User: The target is a bacterial acylphosphatase: MRTYQADVDGRVQGVCFRAWTREVARMLGVRGYVRNRADGRVRVVAQGDEQALERLARELRRGAPLARVSEVREEYIESEEVFKNFEVRY

The starting nanobody is: QVQLVESGGGLVQAGGSLRLSCAASGFKRSIPMLWWYRQAPGKEREWVAAIRLIKGKTWYADSVKGRFTISRDNAKNTVYLQMNSLKPEDTAVYYCNVLARLGDNSLKYYWGQGTQVTVSA

Structure prediction before any mutation:
């Protein structure tokens, strides 16, 4: 399964960023998950139609209202996992 | 016309309480989530609290946990922020914010005008 993966860098942990990402993804019909990384970045993994994923990527660069996104490193990967919803992981 | 309107701000002594309201109007679809933010003079705007309007789940910044409670009245399309045990450090303009899906499926943020809260020592 072609899967979108992004690592979001900046001031992105501890500012409700994961909850914001979940709501954006669900409004766009995107499935997957968001989690905090130990290095301070936020990992987003997503599946959905191309237009929805492009919009998600745009929203991640903008960031939650109080997040300060400095960089989004993104790629498409092959994954055996198929997501049915979008959730926060820990 | 889509609007968010905050109200309920004012001057209060430390230890006192205020209840803020954010009234939403003109939205054609249900709003999934609402955030409260605040901005003190000379400081960056900071997140305070959030609520998922359909399920009622709430989140709070560490600086306000135990003192502030966010709640909703879906019949009135209004979200409340009950602020107890107020401290001078809570002095700020308080804003509500919503992310909404428009009729063309684009996403837009809406912000209220803000309501001033001043907590005197």
């Amino acid at each position: 399964m072609r899967t979108y993966q992004a690592d979001v860098d900046g001031r992105v942990q501890g500012v409700c960023f994961r909850a914001w990402t979940r709501e954006v993804a669900r409004m766009l019909g995107v499935r997957g998950y968001v989690r905090n990384r130990a290095d301070g970045r936020v990992r987003v993994v997503a599946q959905g139609d191309e237009q929805a994923l492009e919009r998600l990527a745009r929203e991640l660069r903008r960031g939650a209202p109080l997040a300060r996104v400095s960089e989004v490193r993104e790629e498409y990967i092959e994954s055996e996992e198929v997501f049915k919803n979008f959730e926060v992981r820990y | 016309q889509v609007q968010l309107v905050e109200s309920g701000g004012g001057l209060v002594q430390a230890g006192g309480s205020l209840r803020l309201s954010c009234a939403a109007s003109g939205f054609k679809r249900s709003i999934p989530m609402l955030w409260w933010y605040r901005q003190a003079p000379g400081k960056e705007r900071e997140w305070v609290a959030a609520i998922r309007l359909i399920k009622g789940k709430t989140w709070y910044a560490d600086s306000v946990k135990g003192r502030f409670t966010i709640s909703r009245d879906n019949a009135k399309n209004t979200v409340y922020l009950q602020m107890n045990s107020l401290k001078p450090e809570d002095t700020a303009v308080y804003y509500c914010n919503v992310l909404a899906r428009l009729g063309d499926n684009s996403l837009k943020y809406y912000w209220g005008q803000g309501t001033q809260v001043t907590v005197s020592a």

Advisor: All structures and binding effects here are computed, not measured.

User: Numbering sequentially along each chain, is the nanobody design Pro32→Asp/Ala50→Val/Arg52→Tyr/Ala100→Trp a predicted improvement? The start has no reliable pose, so its contacts are unknown.

Advisor: No, a step backward. These substitutions across all three CDR loops leave the placement unresolved, so contacts offer no explanation.

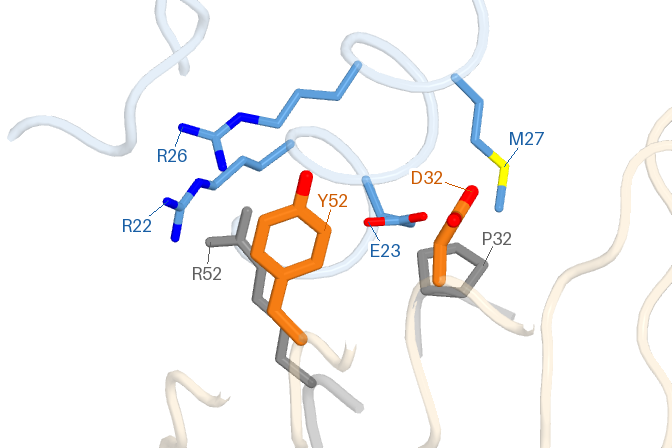
Arg52→Tyr and Pro32→Asp near target Arg22, Glu23, Arg26 and Met27, with old side chains gray, new ones orange and target residues blue. Throughout, dashed lines are the polar contacts of just the one model drawn; the text counts only contacts that most of the models share.

User: Where does Arg52→Lys/Ser106→Glu/Leu107→Lys, in CDR2 and CDR3, land relative to the start?

Advisor: Below it in the predictions, again without a trustworthy pose.

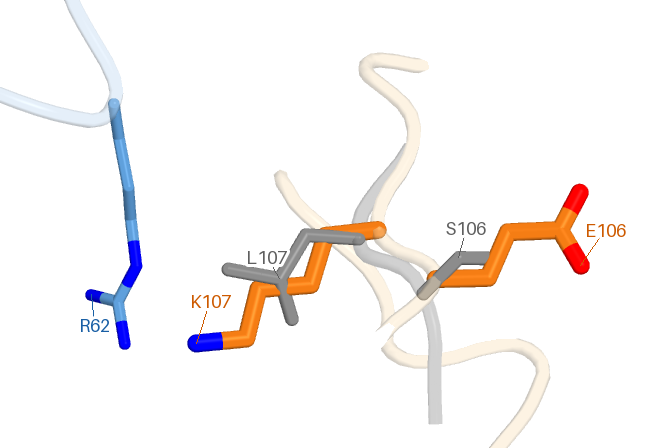
Leu107→Lys and Ser106→Glu near target Arg62, with the old binder overlaid on the new pose.

User: Would Met33→Tyr/Arg52→Tyr/Leu107→Tyr, one substitution per loop, disrupt binding?

Advisor: Yes, predicted binding suffers. The placement stays uncertain, and the start remains the parent sequence.

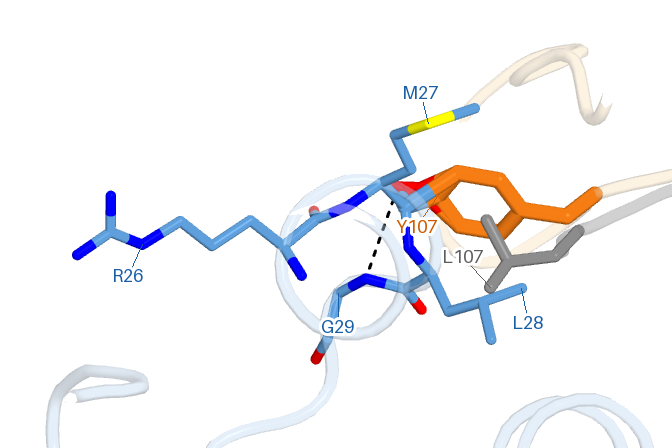
Leu107→Tyr near target Arg26, Met27, Leu28 and Gly29, with the old binder overlaid on the new pose.

User: Is Lys55→Asp/Asp104→Arg/Asn105→Leu, in CDR2 and CDR3, a predicted improvement?

Advisor: Yes, a large one, and it becomes the parent sequence. A defined pose appears. Arg104 forms a salt bridge with target Asp49 and a hydrogen bond to Gln51. Leu105 lies against target Gln51 and Ala52, with a backbone hydrogen bond to Arg55. Asp55 has no consistent partner. Charge pairing beside nonpolar packing plausibly anchors CDR3, though no substitution is isolated.

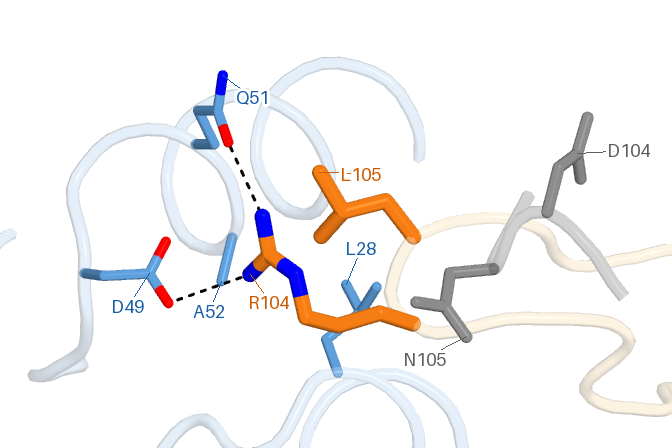
Asn105→Leu and Asp104→Arg near target Leu28, Asp49, Gln51 and Ala52.

User: Met33 contacts target Ala19 and Glu23, while Arg101 rests on target Met27 and hydrogen-bonds to its backbone. Where does Met33→Phe/Arg101→Pro land?

Advisor: Below the parent sequence, as modelled. Phe33 keeps the same partners. Pro101 still touches Met27 but cannot donate the hydrogen bond, a likely cost, and binder Trp111 loses target Pro65.

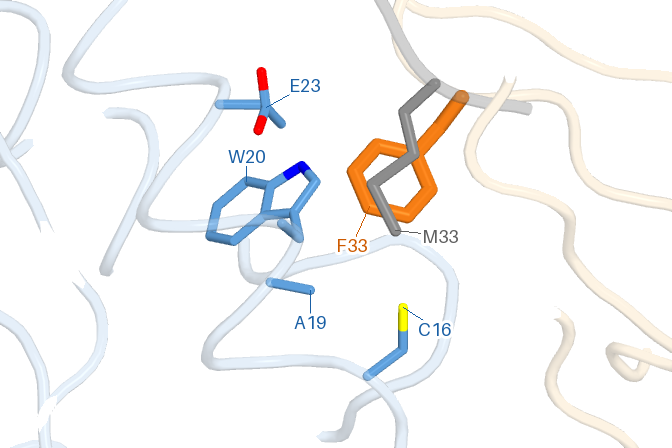
Met33→Phe near target Cys16, Ala19, Trp20 and Glu23.

User: Pro32 touches target Met27, Arg52 sits near target Arg22, and Leu53 has no regular contact. Would Pro32→Ala/Arg52→Ser/Leu53→Ala disrupt binding?

Advisor: No, it enhances predicted binding and is carried forward. Ala32 keeps Met27, Ser52 hydrogen-bonds to target Glu23, and binder Asp55 now pairs with target Arg22 and Arg26. Relieving repulsion between the two arginines may help, despite some packing lost elsewhere.

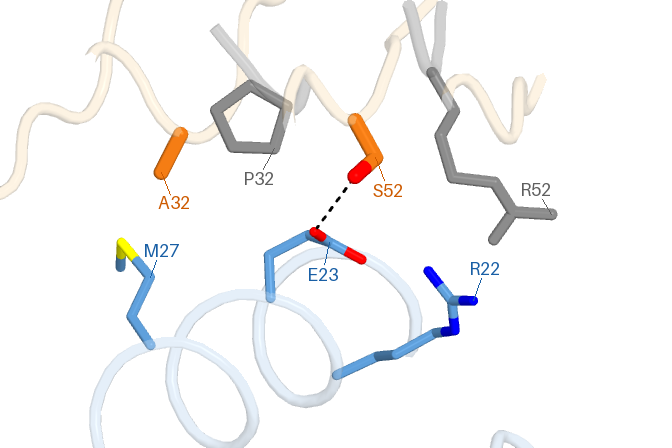
Arg52→Ser and Pro32→Ala near target Arg22, Glu23 and Met27.

User: Met33 now contacts target Ala19, Trp20 and Glu23, and Lys57 grazes target Arg22. Is Met33→Phe/Lys57→Ser a predicted improvement?

Advisor: No, roughly equal, so the parent sequence stays. Ser57 also grazes Arg22. Phe33 adds target Cys16 while binder Trp35 loses Trp20, perhaps an even trade.

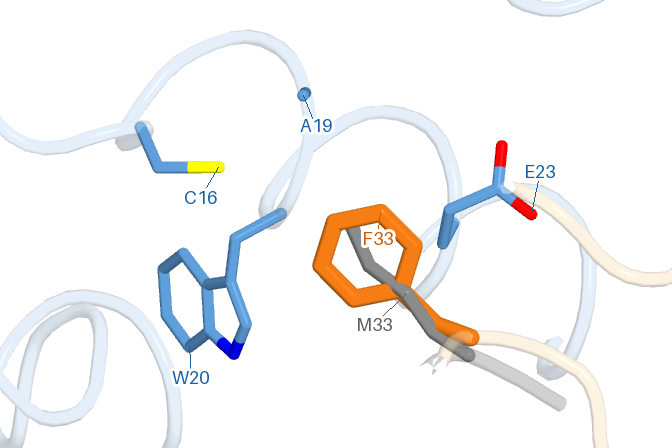
Met33→Phe beside target Cys16, Ala19, Trp20 and Glu23.

User: Ser52 bonds to target Glu23, and Asp55 to Arg22 and Arg26. In CDR3, Tyr109 hydrogen-bonds to target Trp20 and Glu59 and leans on Arg62. Where does Ser52→Ile/Asp55→Glu/Tyr109→Arg land?

Advisor: Far below the parent sequence in the predictions. Ile52 loses the hydrogen bond, and Glu55 keeps only Arg22. Arg109 pairs with Glu59 but gives up Trp20 and brings positive charge beside Arg62. Binder Glu44 also loses its salt bridge to target Arg11. The new bonds apparently cannot repay these losses.

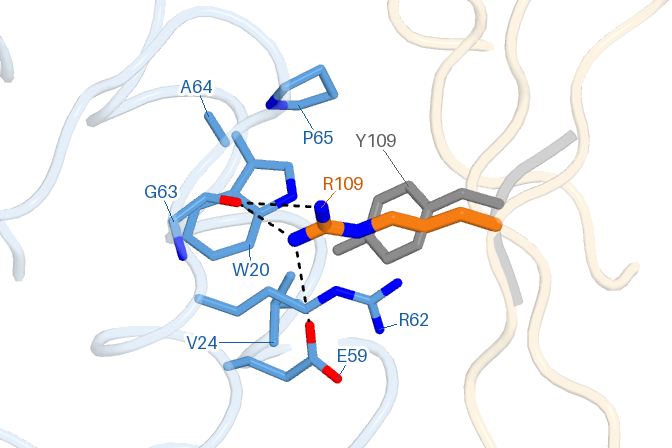
Tyr109→Arg near target Trp20, Glu59, Arg62 and Gly63.

User: Ser52 contacts target Glu23, Leu99 touches Met27, and Arg104 and Leu105 hold the patch around Asp49 and Gln51. Would Ser52→Lys/Leu99→Arg/Arg104→Leu/Leu105→Phe disrupt binding?

Advisor: Yes, predicted binding falls sharply, and no reliable pose remains. Leu104 cannot form a salt bridge, which may matter, but any of the four could contribute.

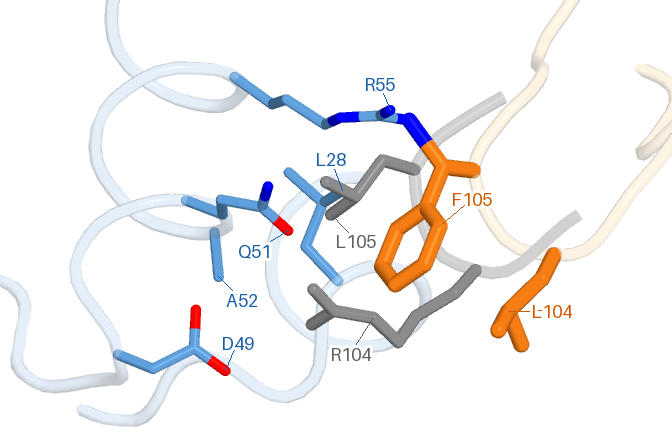
Leu105→Phe and Arg104→Leu near target Asp49, Gln51, Ala52 and Arg55.

User: Met33 touches target Ala19, Trp20 and Glu23, while Ala100 has no lasting partner. Is Met33→Phe/Ala100→Arg a predicted improvement?

Advisor: Yes, and it becomes the parent sequence. Phe33 keeps those partners, and Arg100 only brushes target Met27. Contacts do not explain the gain, and since earlier Phe33 designs did not improve, the ring alone cannot be credited.

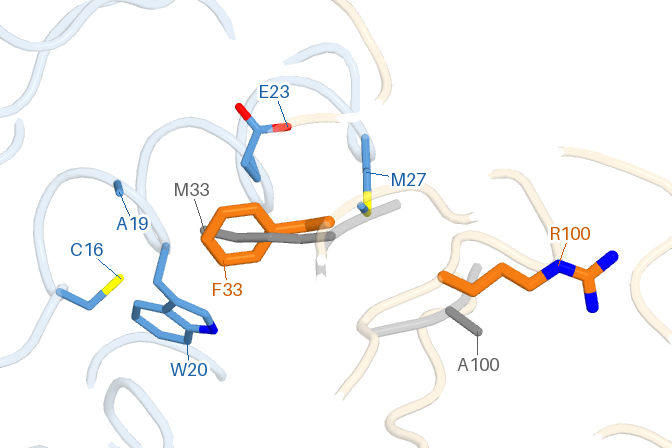
Met33→Phe and Ala100→Arg near target Ala19, Trp20, Glu23 and Met27.

User: Arg29 and Leu34 make no stable target contact, Ile54 skims target Glu23 and Arg26, and Lys57 now rests on Arg22. Where does Arg29→Leu/Leu34→Thr/Ile54→Gly/Lys57→Ile land?

Advisor: Above the parent sequence, as computed, and replaces it. Of the new residues, only Ile57 touches the target, lightly at Arg22. Target Glu23 trades its hydrogen bond with Ser52 for one with the binder's Ala53 backbone. Glycine may let CDR2 settle differently, and removing lysine may ease repulsion.

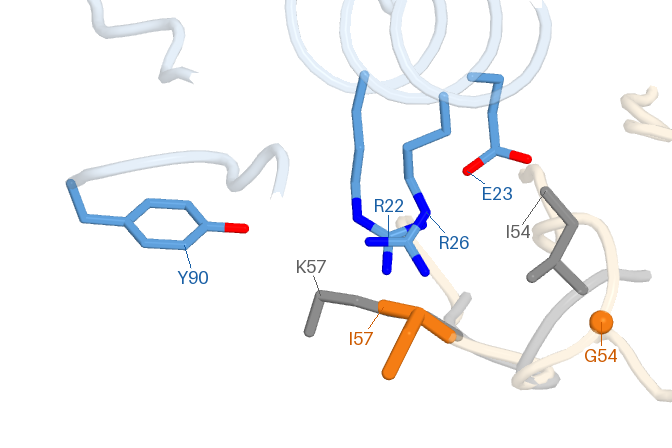
Lys57→Ile and Ile54→Gly near target Arg22, Glu23, Arg26 and Tyr90.

User: Phe33 covers target Ala19, Trp20 and Glu23, Ser52 and Ile57 skim Arg22, and Leu105 contacts Gln51 and Ala52. Would Phe33→Tyr/Ser52→Asn/Ile57→Tyr/Leu105→Phe disrupt binding?

Advisor: Yes, severely in the predictions. Tyr33 loses Ala19, and Phe105 reaches target Asp49 while binder Arg104 loses its bond to Gln51. Binder Arg45 also releases the target's Pro65 backbone. The bulkier side chains may shift the fit.

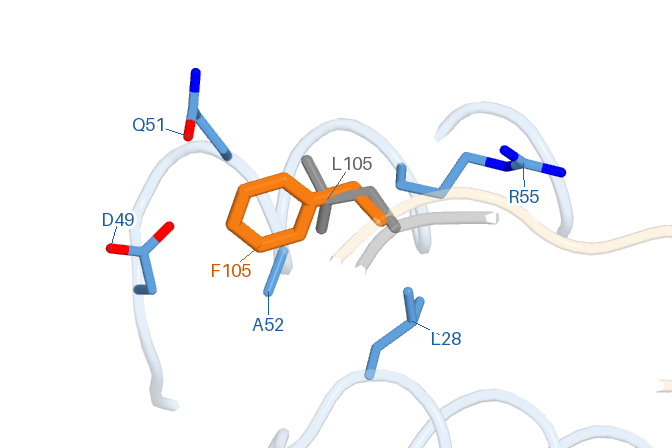
Leu105→Phe near target Leu28, Asp49, Gln51, Ala52 and Arg55.

User: Ser52 skims target Arg22 and Glu23, Leu99 touches Met27, and Leu105 lies on Gln51 and Ala52. Is Ser52→Ala/Leu99→Ser/Leu105→Asp a predicted improvement?

Advisor: No, a large step backward. Ser99 hardly reaches Met27, and Asp105 keeps only its backbone bond to target Arg55. Binder Arg45, Asp55 and Arg104 each lose a polar contact. Replacing both leucines with polar residues probably strips away useful packing.

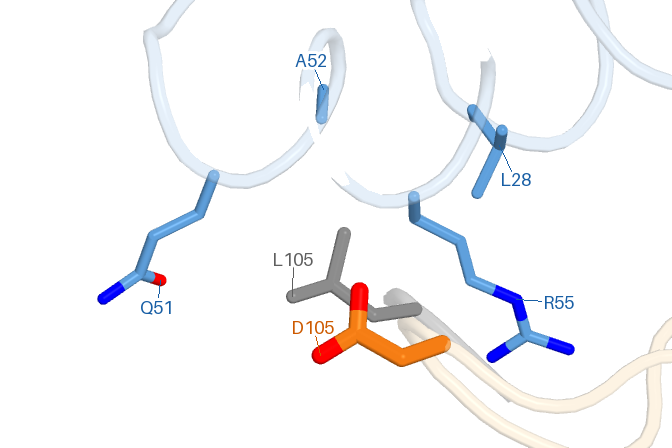
Leu105→Asp near target Leu28, Gln51, Ala52 and Arg55.

User: Phe33 contacts target Ala19, Trp20 and Glu23, Arg101 bonds to the Met27 backbone, and Leu102 has no firm partner. Where does Phe33→Met/Arg101→Pro/Leu102→Pro land?

Advisor: Far below the parent sequence, as modelled. Met33 misses Trp20, Pro101 loses the hydrogen bond, and binder Arg104 loses target Asp49. Consecutive prolines may distort CDR3.

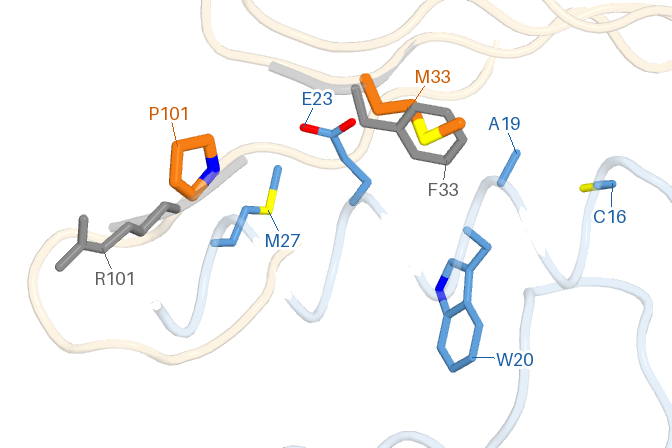
Phe33→Met and Arg101→Pro near target Ala19, Trp20, Glu23 and Met27.

User: Ile31 brushes target Met27, Ala53's backbone bonds to Glu23, and Leu107 spans Val24, Met27 and Glu59. Would Ile31→Phe/Ala53→Lys/Leu107→Val disrupt binding?

Advisor: Yes, predicted binding weakens. Phe31 makes no persistent contact, and Val107 reaches only Met27, probably being too short. Lys53 keeps the backbone bond and adds Met27, but binder Asp55 loses target Arg26.

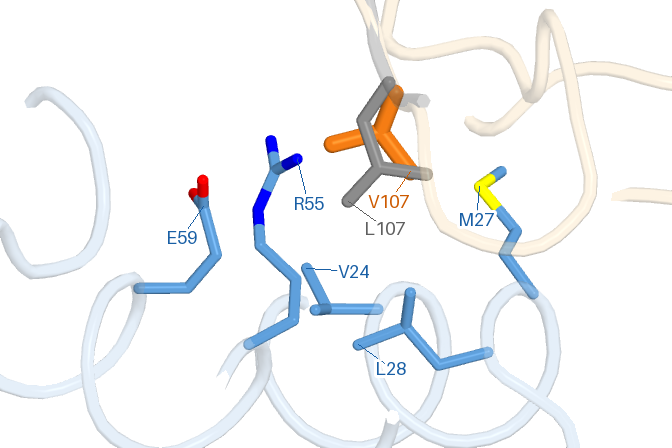
Leu107→Val near target Val24, Met27 and Glu59.

User: Ser52 grazes target Arg22 and Glu23, Arg101 holds Met27, and Leu105 covers Gln51 and Ala52. Is Ser52→His/Arg101→Tyr/Leu105→Gly a predicted improvement?

Advisor: No, a step backward. His52 hydrogen-bonds to Arg22 and Glu23, but Tyr101 loses the Met27 backbone bond and Gly105 sheds leucine's packing. Binder Arg104 loses both its partners. The CDR3 losses likely outweigh the new bonds.

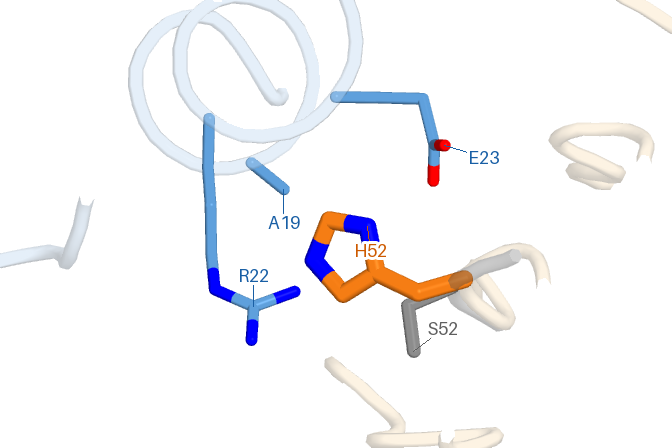
Ser52→His near target Ala19, Arg22 and Glu23.

User: Which design is best overall?

Advisor: The one completed by Arg29→Leu/Leu34→Thr/Ile54→Gly/Lys57→Ile, which has a confidently modelled interface and is predicted to far surpass the start: QVQLVESGGGLVQAGGSLRLSCAASGFKLSIAFTWWYRQAPGKEREWVAAISAGDGITWYADSVKGRFTISRDNAKNTVYLQMNSLKPEDTAVYYCNVLRRLGRLSLKYYWGQGTQVTVSA

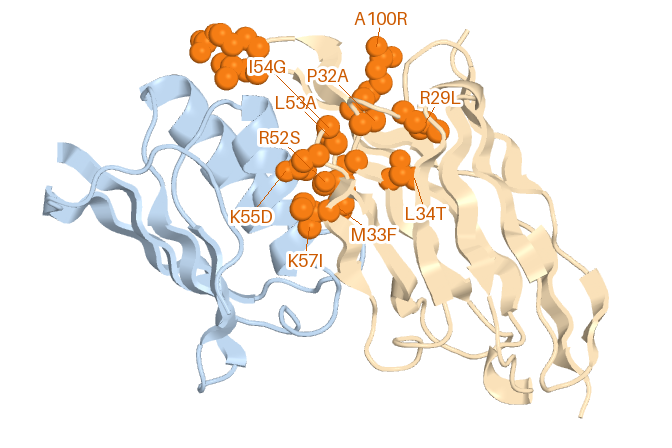
The final complex, with the target pale blue, the binder pale orange and side chains differing from the start as orange spheres.

User: What does this target want from a binder?

Advisor: The predictions favor a CDR3 with Arg104 against target Asp49 and Gln51, Arg101 bonding to the Met27 backbone, and Tyr109 bonding to Trp20 and Glu59. Leucines at binder positions 99, 105 and 107 supply nonpolar packing on the target's helices.

In the other loops, they favor Phe33 over target Ala19, Trp20 and Glu23, small residues at 52 to 54, and acidic Asp55 facing target Arg22 and Arg26.

Positions never substituted also carry the modelled interface. Binder Glu44 pairs with target Arg11 and Arg68, while Trp35, Tyr37, Arg45 and Trp111 surround target Pro65 and Leu66. Binder Trp47 covers target Val15 and Cys16, and Trp59 bonds to target Tyr90.

The predictions disfavor designs with prolines at 101 and 102, replacements for those three leucines, or positive charge facing target Arg22 or Arg62. Every substitution came with others, so these individual preferences remain inferences.